Fitting an antibody to a YjgA family protein

How does an antibody grip a surface where oily side chains lie among charged ones? Covering hydrocarbon is generally favorable, but stripping water from a charge is costly unless a polar partner takes its place. That is the problem at this largely helical site on a ribosome-associated YjgA family protein from Gammaproteobacteria.

Target sequence: MNLTKTNLTKVPLDDSLLEAVELAQRLQKEARRRQLQYIGKLLRGIDVEPIREALDKIENKHNQQQAILQKLEILRDELIEQGDTALTDLLNDYPAADRQQLRNLIRMAQKEKAQNKPLKAYREIYQVLKDLILSD

Starting antibody Fv: VH: QVQLVQSGSEVKKPGASVKVSCKASGYTFTDYGISWVRQAPGQGLEWMGWIDADNGETKYGNNLQGRVTVTTDTSTATAYMEVRSLTSDDTAVYYCARLKLKGGGISIDVWGQGTLVTVSS VL: DVVMTQSPLSLPVTLGQPASISCRSSQSVDLLKLLGMSNWFQQRPGQSPRRLIYKLLFLSSGVPDRFSGSGSGTTFTLKISRVEAEDVGIYYCMQTLKTPLTFGQGTKVEIK

Every structure and binding outcome here is computed, not measured. Numbering runs sequentially along each chain. Binder residues are marked VH or VL, and unmarked residues belong to the target. Each variant is built on, and compared with, the best design so far.

1. VL Leu56, in CDR-L2, rests against the target's Gln64. What comes of changing VL leucine 56 to asparagine? Result: Predicted affinity falls, and no reliable binding pose emerges. Leucine's nonpolar bulk may matter even beside a polar neighbor.

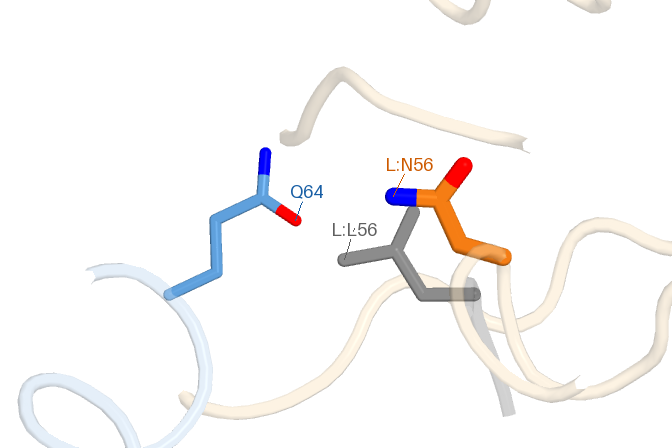
VL leucine 56 to asparagine beside Gln64, with the old side chain gray, the new one orange and the target blue. The close-ups each come from a single predicted structure, whose polar contacts are dashed; the text follows the consensus of the predictions, so the two can differ.

2. VH Gly105 grazes Tyr94 and Leu132, VL Tyr54 lies against Asp136, and VL Phe58 brushes Gln65. What if we change VH glycine 105 to asparagine, VL tyrosine 54 to methionine and VL phenylalanine 58 to alanine? Result: The modelled interface deteriorates. The pose is uncertain, and no single edit can be blamed.

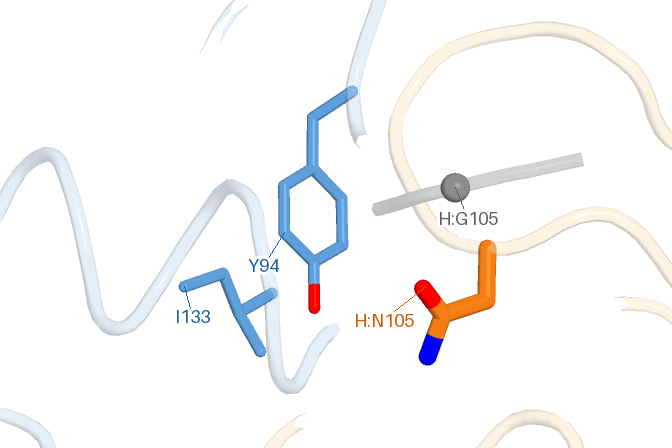
VH glycine 105 to asparagine, with target Tyr94 and Ile133.

3. VL Leu57 contacts Gln64 and Gln65, while VL Lys98 and VL Leu101 have no consistent target partner. How does changing VL leucine 57 to phenylalanine, VL lysine 98 to arginine and VL leucine 101 to phenylalanine fare? Result: Predicted affinity rises, and all three edits carry forward. Only VL Phe57 steadily touches the target, at Gln65 and Ile68, so its ring may be responsible, though it is not tested alone. Meanwhile, VL Arg51 loses its salt bridge to Asp136, and VL Lys55 loses some packing.

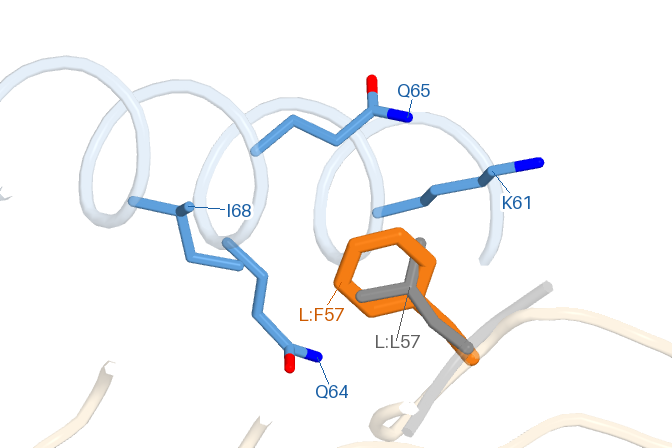
VL leucine 57 to phenylalanine, with target Lys61, Gln64, Gln65 and Ile68.

4. VL Gly36 only skims Tyr94. What does changing VL glycine 36 to leucine do? Result: Predicted affinity is about the same, so glycine stays. The leucine meets Tyr94 and Ile133, but VL Leu32 loses its backbone hydrogen bond to Tyr94 and VL Tyr54 its packing against Asp136. Gains and losses may cancel.

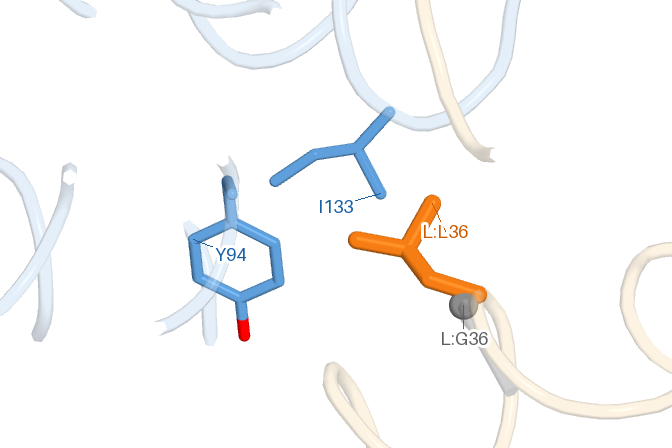
VL glycine 36 to leucine, with target Tyr94 and Ile133.

5. VL Leu32, in CDR-L1, nestles among Lys71, Leu72, Leu75 and Ile133, while VH Gly105 and VL Gly36 graze Tyr94. What follows from changing VH glycine 105 to valine, VL leucine 32 to aspartate and VL glycine 36 to isoleucine? Result: The variant is predicted to bind far more weakly, with no dependable pose. A charge in that oily patch is a plausible cause, but the other edits may contribute.

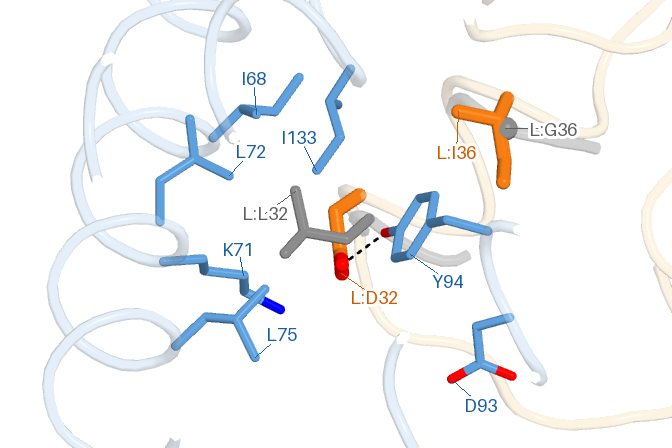
VL leucine 32 to aspartate and VL glycine 36 to isoleucine, with target residues including Leu72, Leu75, Tyr94 and Ile133.

6. Besides filling that patch, VL Leu32 hydrogen-bonds to Tyr94 through its backbone. What about changing only VL leucine 32 to glutamine? Result: Predicted affinity falls steeply, and the pose is unresolved. Even an uncharged polar group seems a poor substitute for hydrocarbon here.

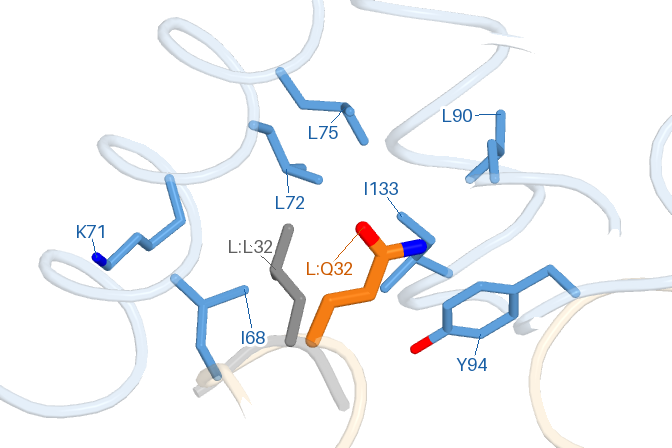
VL leucine 32 to glutamine, overlaid on the earlier design's pose, with target residues including Lys71, Leu72, Leu75 and Ile133.

7. VH Gly103 brushes Ala96 and Leu132, VH Gly105 skims Tyr94, and VL Phe58 now lies against Leu134 and Asp136. What happens on changing VH glycine 103 to alanine, VH glycine 105 to asparagine and VL phenylalanine 58 to tyrosine? Result: The modelled interface holds roughly level, and the edits are dropped. The new side chains make only glancing contacts, and hydrogen bonds gained elsewhere may offset contacts lost in CDR-L1.

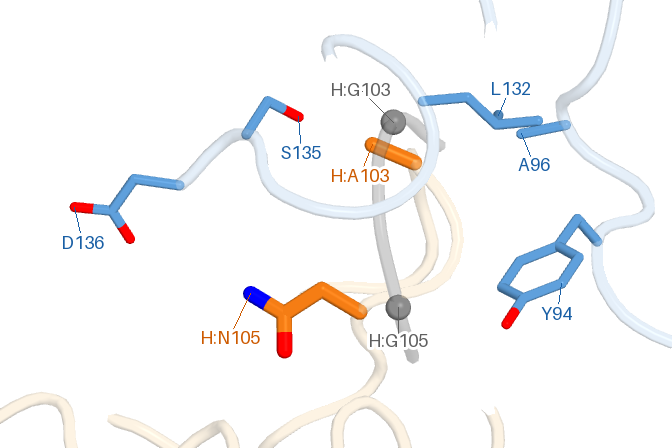
VH glycine 103 to alanine and VH glycine 105 to asparagine, with target Tyr94, Ala96, Leu132, Ser135 and Asp136.

8. VH Gly105 grazes Tyr94, VL Leu35 leans on Ile68, and VL Lys55 hydrogen-bonds to the backbone of Ile133 and Ser135. What if we change VH glycine 105 to phenylalanine, VL leucine 35 to valine and VL lysine 55 to glutamine? Result: The combination is expected to reduce affinity greatly. Without a trustworthy pose, crowding, lost packing and lost hydrogen bonds all remain possible causes.

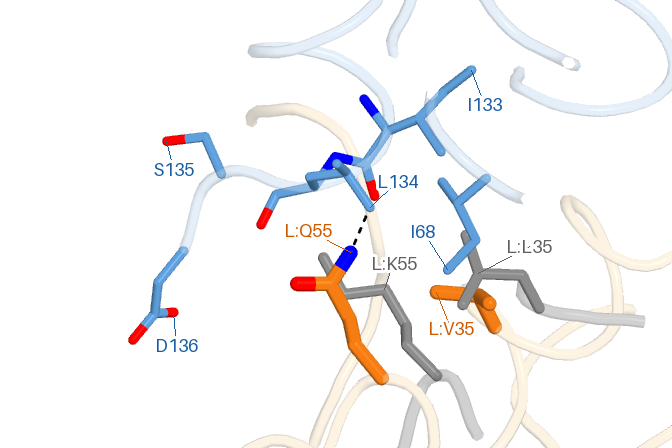
VL lysine 55 to glutamine and VL leucine 35 to valine, with target Ile68 and Ile133 through Asp136.

9. VL Leu31 touches Ala67, Ile68 and Lys71. How does this mixed patch take a change of VL leucine 31 to glutamate? Result: The design is predicted to bind more weakly and cannot be placed reliably. Any attraction to Lys71 probably fails to repay the lost nonpolar contact.

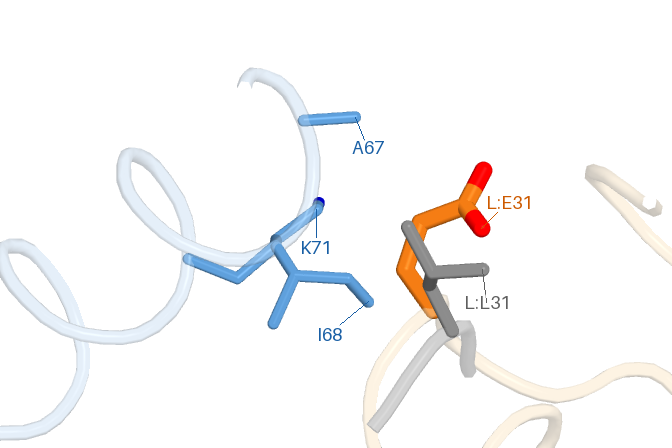
VL leucine 31 to glutamate, with target Ala67, Ile68 and Lys71.

10. VL Lys33 lies against Asp93 and forms a salt bridge with it. What is the effect of changing VL lysine 33 to glutamine? Result: Predicted affinity rises sharply, and the edit is kept. Glutamine holds the packing and hydrogen-bonds to Asp93. Nearby, VL Gly36 gains a backbone hydrogen bond to Tyr94, VL Leu97 contacts Asp93, and VL Arg98 bonds to Asn92's backbone. A shorter, neutral side chain may be cheaper to bury and let both loops settle closer.

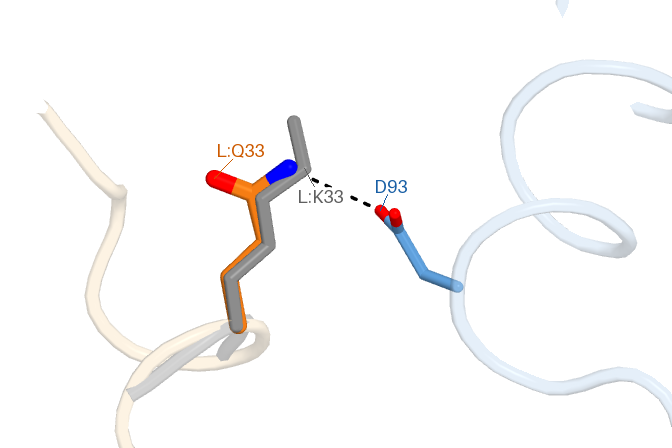
VL lysine 33 to glutamine, with target Asp93.

11. The framework residue VL Tyr54 rests on Asp136. What comes of changing VL tyrosine 54 to lysine? Result: The modelled interface deteriorates badly. Despite its opposite charge, lysine scarcely reaches Asp136, suggesting that the ring provides shape and support that a flexible chain cannot.

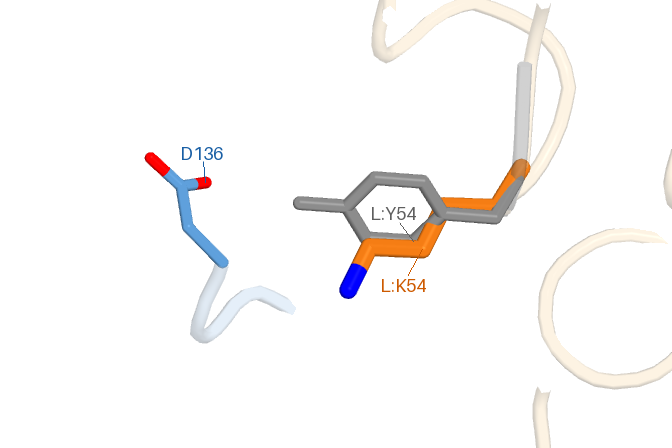
VL tyrosine 54 to lysine, with target Asp136.

12. VL Phe57 covers Gln65 and Ile68. How does changing VL phenylalanine 57 to proline play out? Result: A large fall in predicted affinity follows, leaving no credible pose. Proline removes the aromatic surface and may also distort the loop.

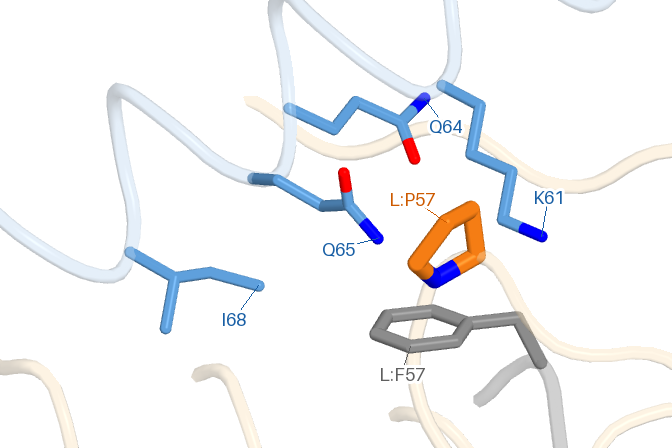
VL phenylalanine 57 to proline, with target Lys61, Gln64, Gln65 and Ile68.

13. VH Gly105 skims Tyr94, VL Leu32 fills the patch around Leu72, and VL Phe58 now just brushes Leu134. What about changing VH glycine 105 to lysine, VL leucine 32 to asparagine and VL phenylalanine 58 to tryptophan? Result: Binding is predicted to be much weaker, and the pose is uncertain. This fits the other polar replacements of VL Leu32, although the three effects cannot be separated.

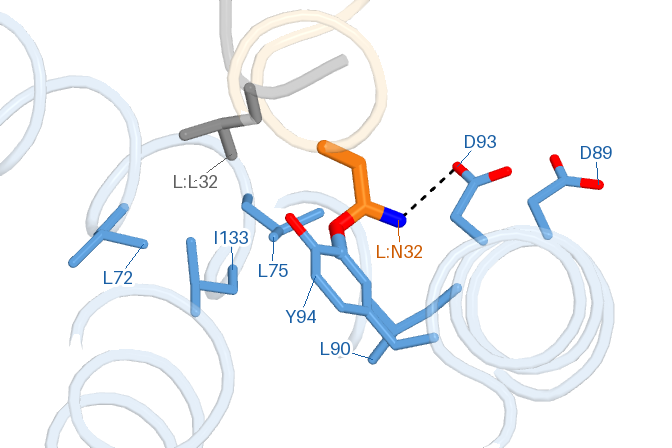
VL leucine 32 to asparagine, with target residues including Leu72, Leu75, Tyr94 and Ile133.

14. VH Gly103, in CDR-H3, makes only light contact with Ala96 and Leu132. What does changing VH glycine 103 to lysine do? Result: The edit is expected to enhance affinity and is kept. Lysine lies along Asp131 and Leu132 and forms a salt bridge with Asp131, while VL Lys55 gains a hydrogen bond to Leu134's backbone. The benefit likely comes from reaching a previously unused acid.

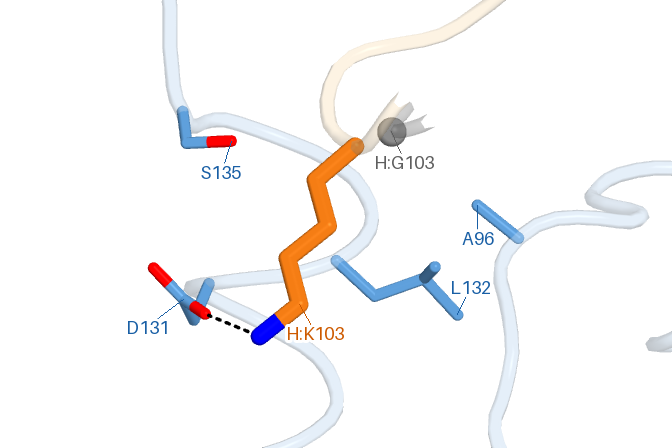
VH glycine 103 to lysine, with target Ala96, Asp131, Leu132 and Ser135.

The best design overall is variant 14, carrying VH Lys103, VL Gln33, VL Phe57, VL Arg98 and VL Phe101. It is predicted to bind far more tightly than the start, though confidence in its modelled interface is only moderate.

Final sequence: VH: QVQLVQSGSEVKKPGASVKVSCKASGYTFTDYGISWVRQAPGQGLEWMGWIDADNGETKYGNNLQGRVTVTTDTSTATAYMEVRSLTSDDTAVYYCARLKLKKGGISIDVWGQGTLVTVSS VL: DVVMTQSPLSLPVTLGQPASISCRSSQSVDLLQLLGMSNWFQQRPGQSPRRLIYKLFFLSSGVPDRFSGSGSGTTFTLKISRVEAEDVGIYYCMQTLRTPFTFGQGTKVEIK

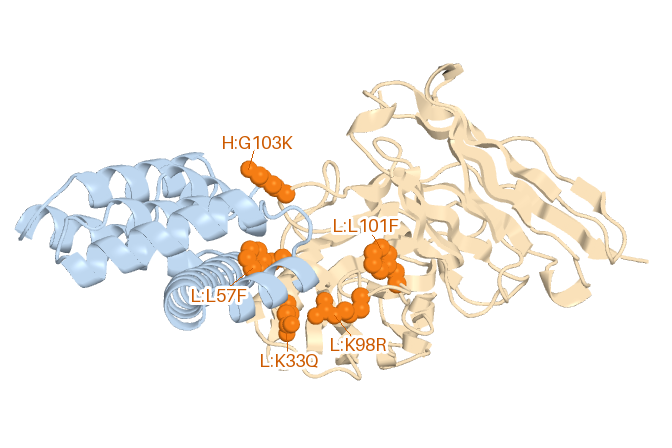
The whole final complex, with the target pale blue, the binder pale orange and side chains that differ from the start as orange spheres.

So what does this target want? The predictions favor a nonpolar center: VL Leu32 against Leu72, Leu75 and Ile133, with VL Leu31, VL Leu35 and aromatic VL Phe57 around Ile68, and leucine retained at VL 56. Around that center, they favor a different partner for each acid. Asp93 pairs with neutral VL Gln33 and, in the final model, forms a salt bridge with VL Arg98. Asp131 takes the long, positive VH Lys103, and Asp136 hydrogen-bonds to VL Tyr54. VH Lys100 and VL Lys55 add hydrogen bonds to the backbone at the target's tail.

The predictions argue against polar replacements for the leucines at VL 31, 32 and 56, proline at VL 57 and lysine at VL 54. Extra bulk at VL 36 brings no predicted gain, nor does any combination altering VH 105 or VL 58. Opposite charge alone is a poor guide: lysine is favored where it adds a new contact, but glutamine and tyrosine each outperform it beside another aspartate.